Researcher: A lone cysteine sits among the helices and loops of this site on DNA gyrase subunit A from Microbacterium. The binder is an 89-residue minibinder.

The target sequence is: MTADRKNLLTRREIVAAYVAVLDRLDEFVQICATTQGGRDQVRAAVQDAFGLTEIPSEAVLTMQMHRLSPPERQKVRDELAALDAEIERNGY

The starting design is: SEELEELKGQFNNLLYLLEDLRDYIKDYVEEEEEKGESDEKAEELKDIYKKIEDTVEKIREDADDADKVKEEINKLVEFILLLLKIIRR

In silico complex, binder last:
Amino acid sequence: MTADRKNLLTRREIVAAYVAVLDRLDEFVQICATTQGGRDQVRAAVQDAFGLTEIPSEAVLTMQMHRLSPPERQKVRDELAALDAEIERNGY
Amino acid sequence: SEELEELKGQFNNLLYLLEDLRDYIKDYVEEEEEKGESDEKAEELKDIYKKIEDTVEKIREDADDADKVKEEINKLVEFILLLLKIIRR
């Protein structure tokens, strides 16, 4: 296994997490509003609610909200599709 | 009190989210005003964001009253969810 494979799969996990949160933003806001504690507790709650590993859960908390706009949201979906296609081409 | 500290934590989590939304709204509205066009989305964003700002200010003013802060956080969440619906259109 190469660093390129690991990087591609990690990027796919991150982008998939972006799509999941952008699709369920009301749940994300409710976690922020109801989680007791600070940022670390919010991250853990997001990780649990969205079924994420730690790296993607951190990425979601730093995600810029401009990605909700329709053209930016579509770019995120297109990136996920491109990553899935590349992963399939490489047999990962 | 423990309840009030927990509510302050919840408020701070929401403020963190609002920083990114504020930046987006500011940029979007400035771009639309530079075009000289009337944009319904931009007007709706300005209106709801003012309600958000007013609610944030109320929470800070009422910071020692857990019942008021709890009620105001609920309103803040409602306004944030409406804001997100407007952004997504």

How do they meet?

Modeller: The binder's first helix lies against that cysteine, Cys32, and reaches from the target's Gln36 loop to its Met65 and His66. The third helix covers target Leu25, Val29 and Leu68. Every structure and binding outcome here comes from computation, with nothing measured. Each design is compared with the parent, meaning the best design so far.

Researcher: Binder Leu17, in the first helix, rests on target Met65. True or false: with L17I, the binder is predicted to bind less well than the parent.

Modeller: False; it is predicted to bind about as well, and the parent stays. Ile17 contacts target Phe28 and Cys32 instead, while binder Asp20 gains a hydrogen bond to the Met65 backbone. The exchange seems roughly even.

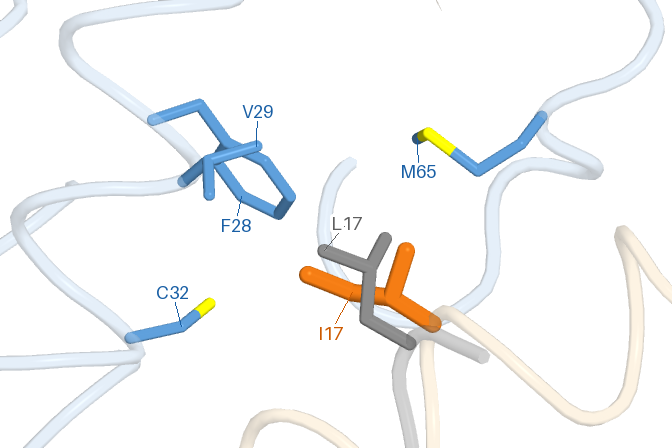
L17I near target Phe28, Cys32 and Met65, with the old side chain gray, the new one orange and target residues blue. These views use one predicted model apiece and draw its polar contacts as dashes; the text follows the consensus of the predictions, so the two can differ.

Researcher: Binder Asp20 only grazes target Met63, Gln64 and Met65. Up, down or flat: what does D20I do to predicted binding?

Modeller: Far down, so it is dropped. The model cannot place the binder reliably, which leaves no new contacts to read. A polar side chain may be needed beside that stretch of target backbone, though such light contacts hardly explain the size of the loss.

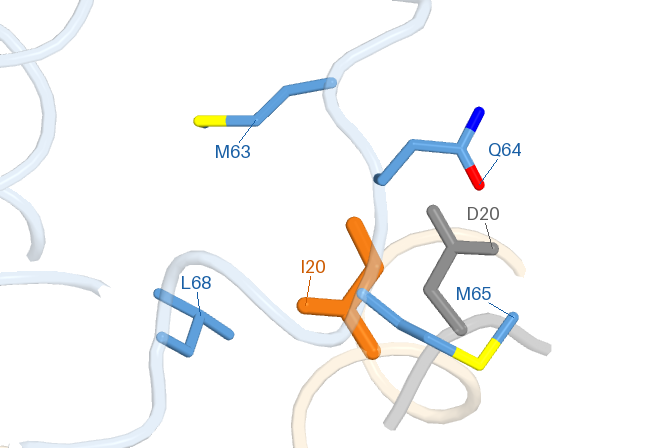
D20I beside target Met63, Gln64, Met65 and Leu68.

Researcher: Binder Glu6 hydrogen-bonds to target Gln36 and lies against it, and Leu14 sits on target Cys32 and Ala33. Predict the consequence of E6H with L14F.

Modeller: Much weaker engagement is expected, and neither mutation is kept. No dependable bound arrangement emerges. A phenyl ring might crowd the spot that leucine fills, but the histidine could also be responsible.

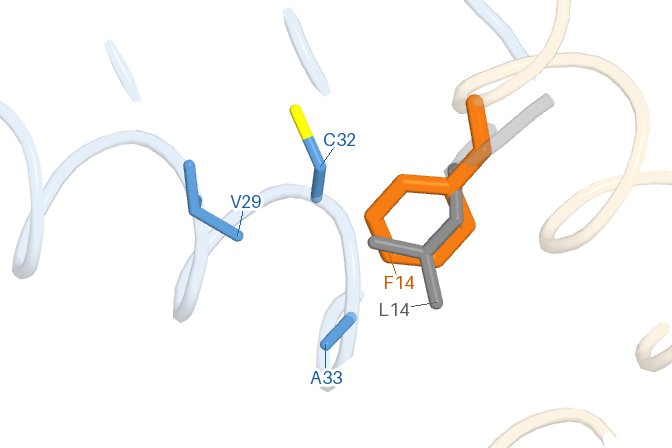
L14F with target Val29, Cys32 and Ala33.

Researcher: Binder Gly9 just brushes target Gly37. Arg88, in the third helix, leans on target Leu68, close to the like charge of Arg73. Do G9Q and R88K make a weaker binder?

Modeller: No, a stronger one in the prediction, and it becomes the parent. Gln9 lies against target Gly37 and hydrogen-bonds to the backbone of Gly37 and Gly38. Lys88 contacts Leu68 and Arg73, though it is still positive. Glycines leave their backbone accessible, which plausibly suits an amide, but the credit belongs to the pair.

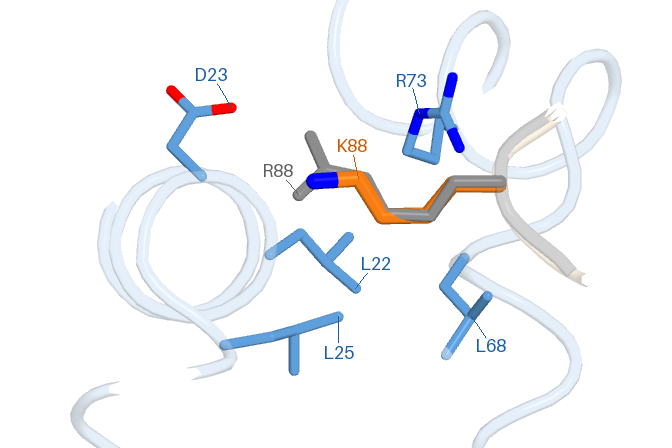
R88K among target Leu22, Leu25, Leu68 and Arg73.

Researcher: Next come L14K and K88F, replacing the leucine on target Cys32 and Ala33 and the lysine on target Leu68 and Arg73. True or false: predicted binding falls below the parent's.

Modeller: True, far below, and both are discarded. The binder has no trustworthy placement. Burying a charge at position 14 could be costly, as could a rigid ring at 88; this design cannot separate them.

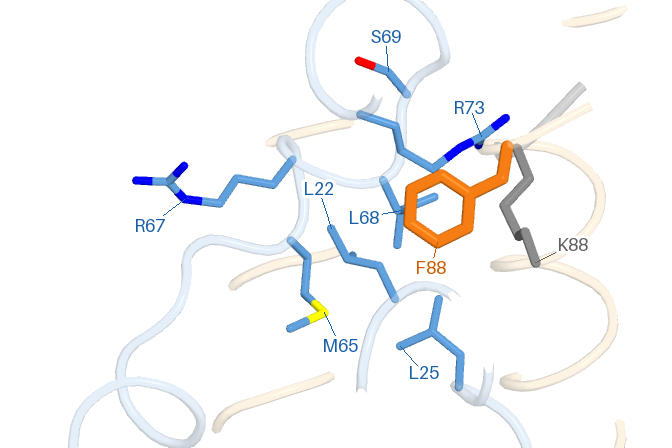
K88F, laid onto the parent's pose, near target Leu25, Leu68 and Arg73.

Researcher: Binder Gln10 lies over target Ala33 and Thr34. Is Q10N up, down or flat?

Modeller: Up, by prediction, making this the new parent. Asn10 keeps those contacts and adds a hydrogen bond to the Ala33 backbone, although binder Gln9 loses its bond to Gly38. The shorter side chain probably holds its amide at a better distance from the end of the target helix.

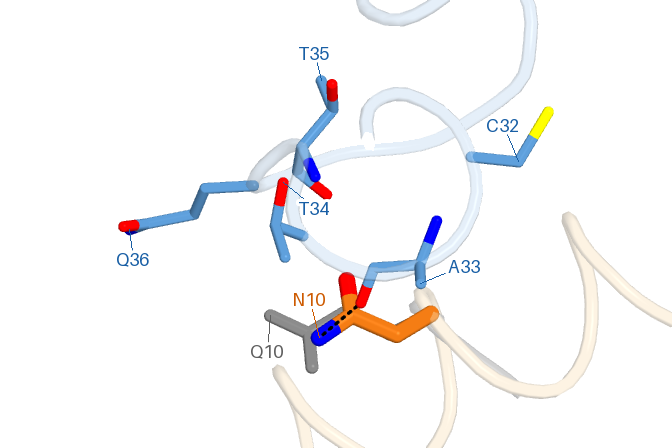
Q10N alongside target Ala33, Thr34 and Thr35.

Researcher: Binder Gln9 still touches target Gly37 and bonds to its backbone, and Leu14 covers target Cys32 and Ala33. What should Q9Y with L14I do to engagement?

Modeller: Probably weaken it greatly, so the parent stands. Tyr9 rests on Gly37 and Gly38 without the hydrogen bond, and Ile14 touches Ala33 but loses Cys32. Either loss could matter. Isoleucine branches closer to the backbone than leucine, which may spoil the fit despite their equal size.

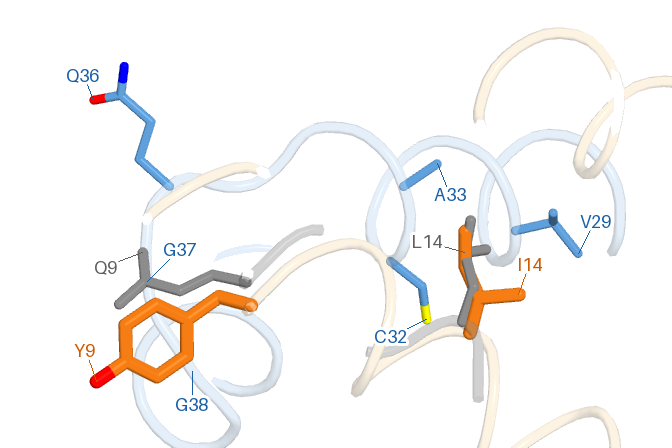
Q9Y and L14I with target Cys32, Ala33, Gly37 and Gly38.

Researcher: In this parent, binder Lys88 lies against target Arg73, positive beside positive. Does K88W weaken the binder?

Modeller: Yes, predicted binding is far weaker, and lysine stays. Trp88 reaches target Leu25, Pro70 and Arg73 and removes the like charge, so the contacts alone don't explain the drop. The large, rigid ring may be hard to accommodate.

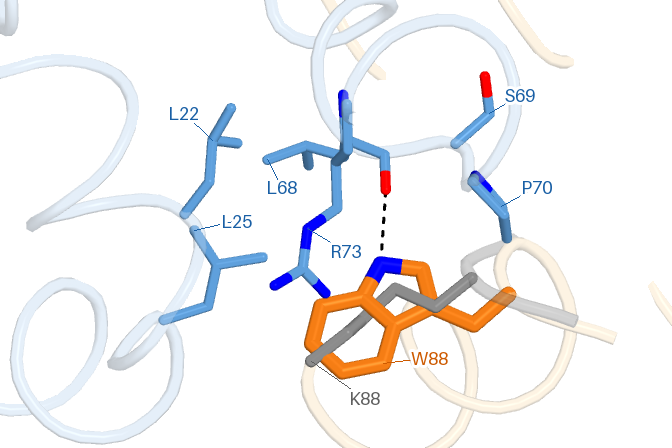
K88W near target Leu25, Pro70 and Arg73.

Researcher: Binder Glu6 now rests on target Gln36 without a hydrogen bond. True or false: with E6I, the binder is expected to fall short of the parent.

Modeller: False; it is expected to bind better, and E6I is carried forward. Ile6 touches the same Gln36, so no new partner accounts for the gain. Perhaps a nonpolar side chain covers the glutamine's carbon chain more favorably than an unpaired charge does.

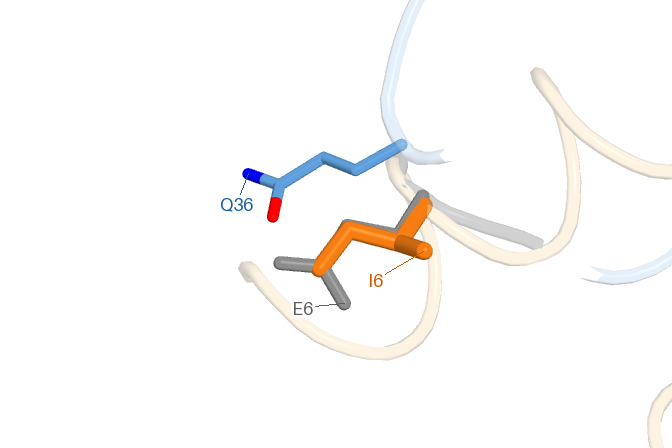
E6I next to target Gln36.

Researcher: Binder Val77, in the third helix, makes only glancing contact with target Val29, Gln30 and Ala33. Up, down or flat for V77F?

Modeller: Down in the prediction, so valine remains. Phe77 presses against those same residues, and binder Leu17 picks up Val29. Fuller contact brings no benefit here, possibly because the ring strains the fit of the surrounding helices.

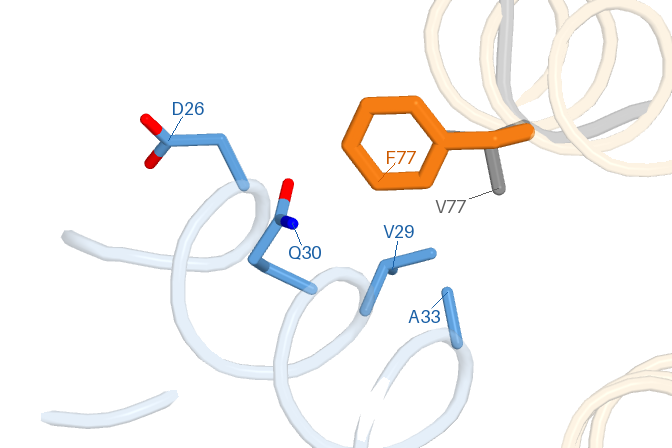
V77F facing target Val29, Gln30 and Ala33.

Researcher: Q9V replaces the glutamine bonded to the target's Gly37 backbone, and L84V shortens the leucine on target Leu25. What do you predict for the pair?

Modeller: Probably weaker engagement, and neither is retained. Val9 touches Gly37 but loses the bond, while Val84 contacts Leu25 and Leu68. Binder Asn13 and Lys88 gain bonds to the backbone of target Cys32 and Leu22, respectively, but Asn13 loses Val42. The missing amide or the smaller side chain at 84 could each contribute.

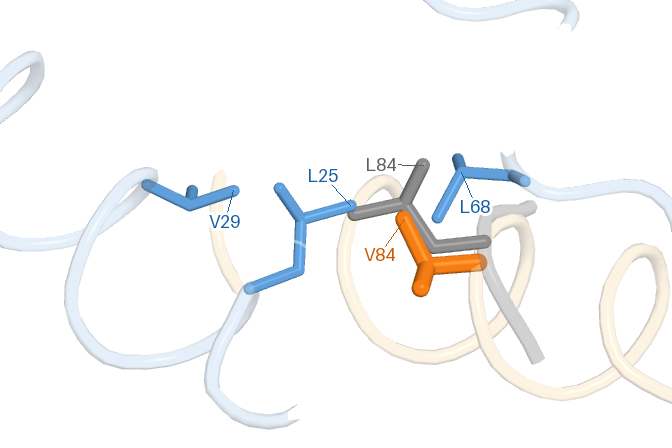
L84V with target Leu25, Val29 and Leu68.

Researcher: Binder Asn10 sits on target Ala33 and Thr34, its hydrogen bond now going to the Thr35 backbone. Does N10W make a weaker binder?

Modeller: Yes, a much weaker one as modelled, so asparagine is kept. Trp10 still covers Ala33 and Thr34, and bonds to the backbone of Thr34 and Thr35. Those contacts give no reason for the loss, but the preference for asparagine over both glutamine and tryptophan suggests limited room.

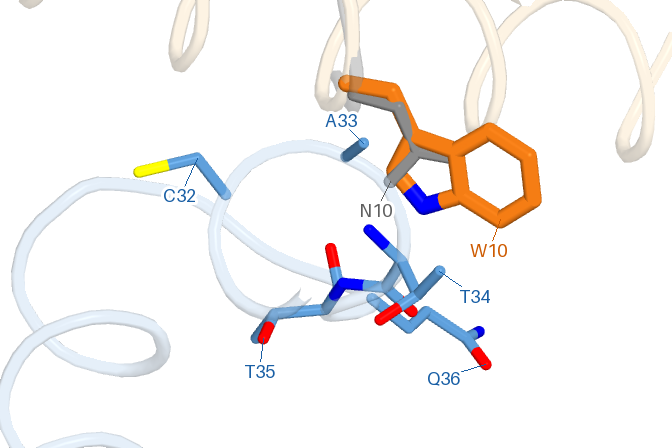
N10W against target Ala33, Thr34 and Thr35.

Researcher: N10V replaces that same asparagine, and R89M changes the binder's terminal arginine, which scarcely reaches target Pro70. True or false: together they lower predicted binding.

Modeller: True, sharply, and the parent is unchanged. No convincing complex is predicted. Valine's side chain cannot hydrogen-bond to the target backbone, which makes it a plausible cause, although R89M cannot be ruled out.

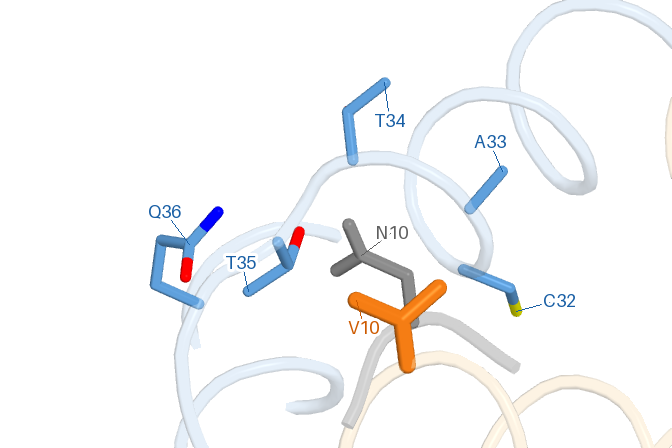
N10V near target Ala33, Thr34 and Thr35.

Researcher: Binder Leu84 contacts target Leu25, and Lys88 remains near the positive target Arg73. Do L84M and K88M send binding up, down or flat?

Modeller: Up, as computed, and this becomes the parent. Met84 spans target Leu25, Val29 and Leu68, while Met88 meets Leu25, Leu68 and Arg73. Binder Val77 also settles onto Val29. Flexible, uncharged chains probably mold to this hydrophobic patch and relieve the repulsion, which could explain why methionine fares differently from tryptophan at 88. The individual contributions are unknown.

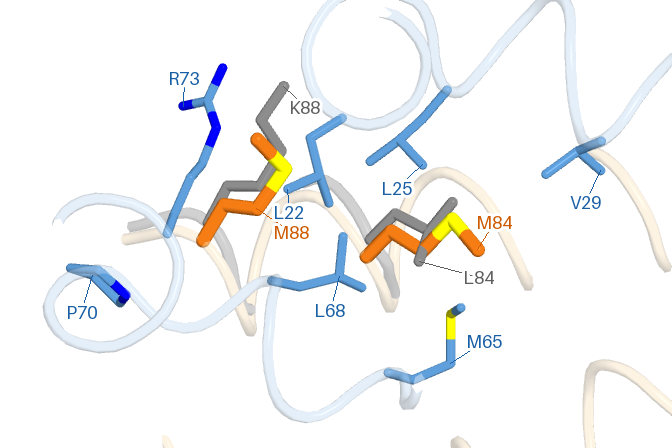
L84M and K88M over target Leu25, Val29, Leu68 and Arg73.

Researcher: Binder Ala63 is in a loop and has no lasting contact with the target. What is the likely consequence of A63P?

Modeller: Probably little change in engagement, and it is not adopted. Pro63 stays clear of the target too, and the loop apparently tolerates its stiffer backbone.

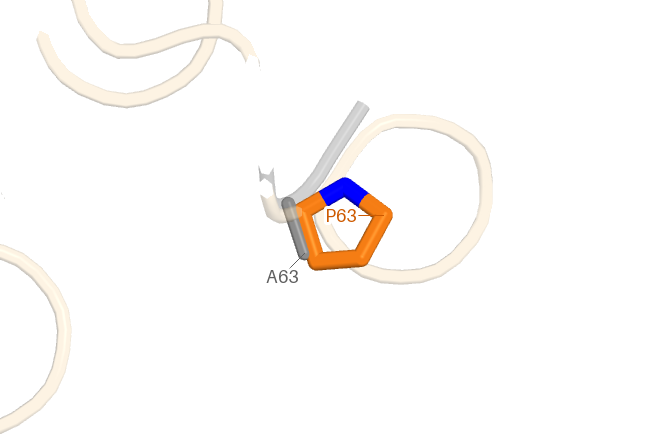
A63P, with no target residue close enough to draw.

Researcher: Binder Leu17 still rests on target Met65. Does L17I weaken the current parent?

Modeller: No, predicted binding is about the same, and leucine stays. Ile17 again trades Met65 for target Phe28 and Cys32. Either hydrophobic shape seems able to find a partner here.

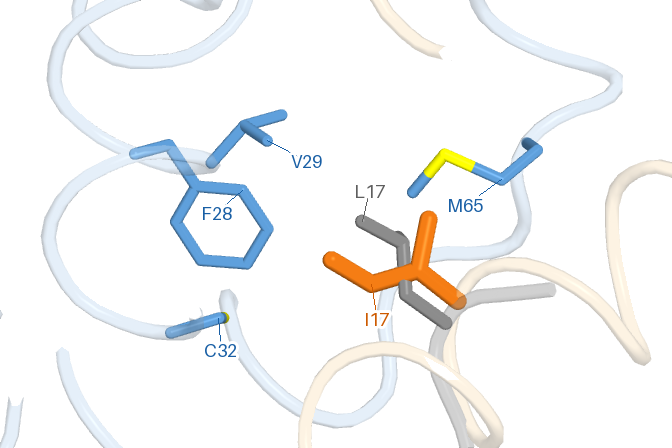
L17I amid target Phe28, Val29, Cys32 and Met65.

Researcher: Binder Lys46, in the second helix, and Asp64, in a loop, have no consistent target contacts. True or false: K46Q with D64G is predicted to bind less well than the parent.

Modeller: False; it is predicted to bind about equally, and the parent is retained. Neither replacement engages the target, which likely explains the indifference.

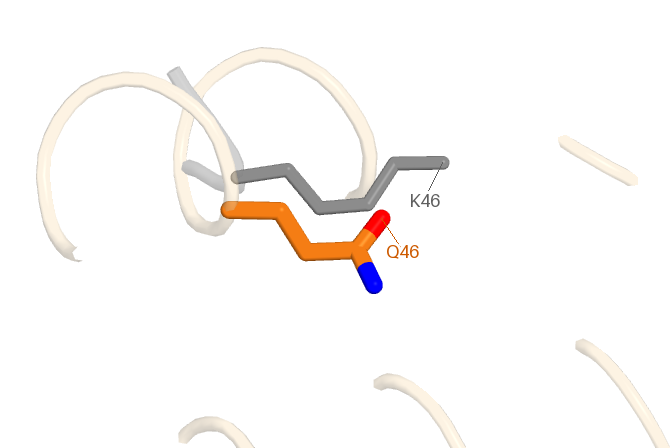
K46Q, with no target residue within drawing range.

Researcher: Binder Leu14 lies on target Cys32 and Ala33. Up, down or flat for L14Y alone?

Modeller: Far down in the prediction, so it is rejected. Tyr14 keeps those contacts and hydrogen-bonds to the backbone of target Val29 and Ala33. However, binder Asn10 loses its packing against Ala33 and Thr34, and its bond moves from Thr35 to Ala33. The ring appears to disturb its neighbor. Every design that replaces Leu14 fares badly, though only this one isolates the position.

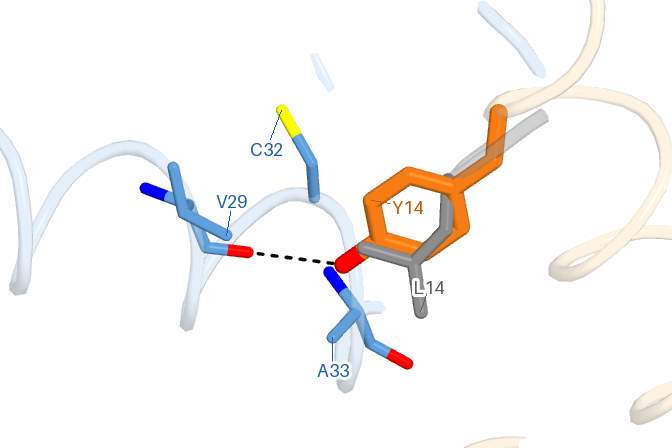
L14Y beside target Val29, Cys32 and Ala33.

Researcher: Which design is best overall?

Modeller: The one carrying E6I, G9Q, Q10N, L84M and R88M, the last reached by way of lysine. Its interface is confidently modelled, and its predicted binding is far better than the starting design's.

Its sequence is: SEELEILKQNFNNLLYLLEDLRDYIKDYVEEEEEKGESDEKAEELKDIYKKIEDTVEKIREDADDADKVKEEINKLVEFILLLMKIIMR

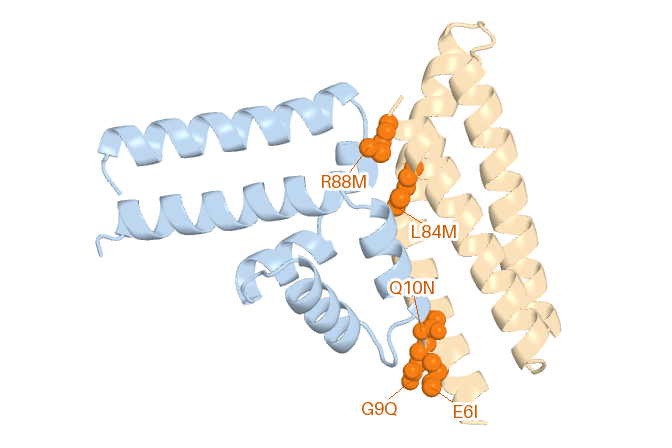
The whole final complex, with the target pale blue, the binder pale orange and side chains that differ from the start as orange spheres.

Researcher: What does this target want from a binder?

Modeller: Along the first helix, the predictions favor amides facing the target's exposed backbone: Gln9 and Asn13 at Gly37, and the short Asn10 at Thr35. They favor isoleucine at 6 against Gln36, leucine at 14 on Cys32 and Ala33, and either leucine or isoleucine at 17. Asp20 is best kept beside target Met65, where binder Leu21 also rests, with Tyr24 on target His66 and Ser69.

Along the third helix, they favor nonpolar side chains over target Leu25, Val29 and Leu68. Val77, Ile80, Leu81 and Ile87 supply that surface, together with the flexible Met84 and Met88, leaving no positive charge at 88 to face target Arg73.

They disfavor large aromatic rings at 10, 14, 77 and 88, isoleucine at 20, and possibly loss of the amide at 9. Extra contacts or hydrogen bonds do not improve predicted binding by themselves; the side chain seemingly has to fit without disturbing its neighbors.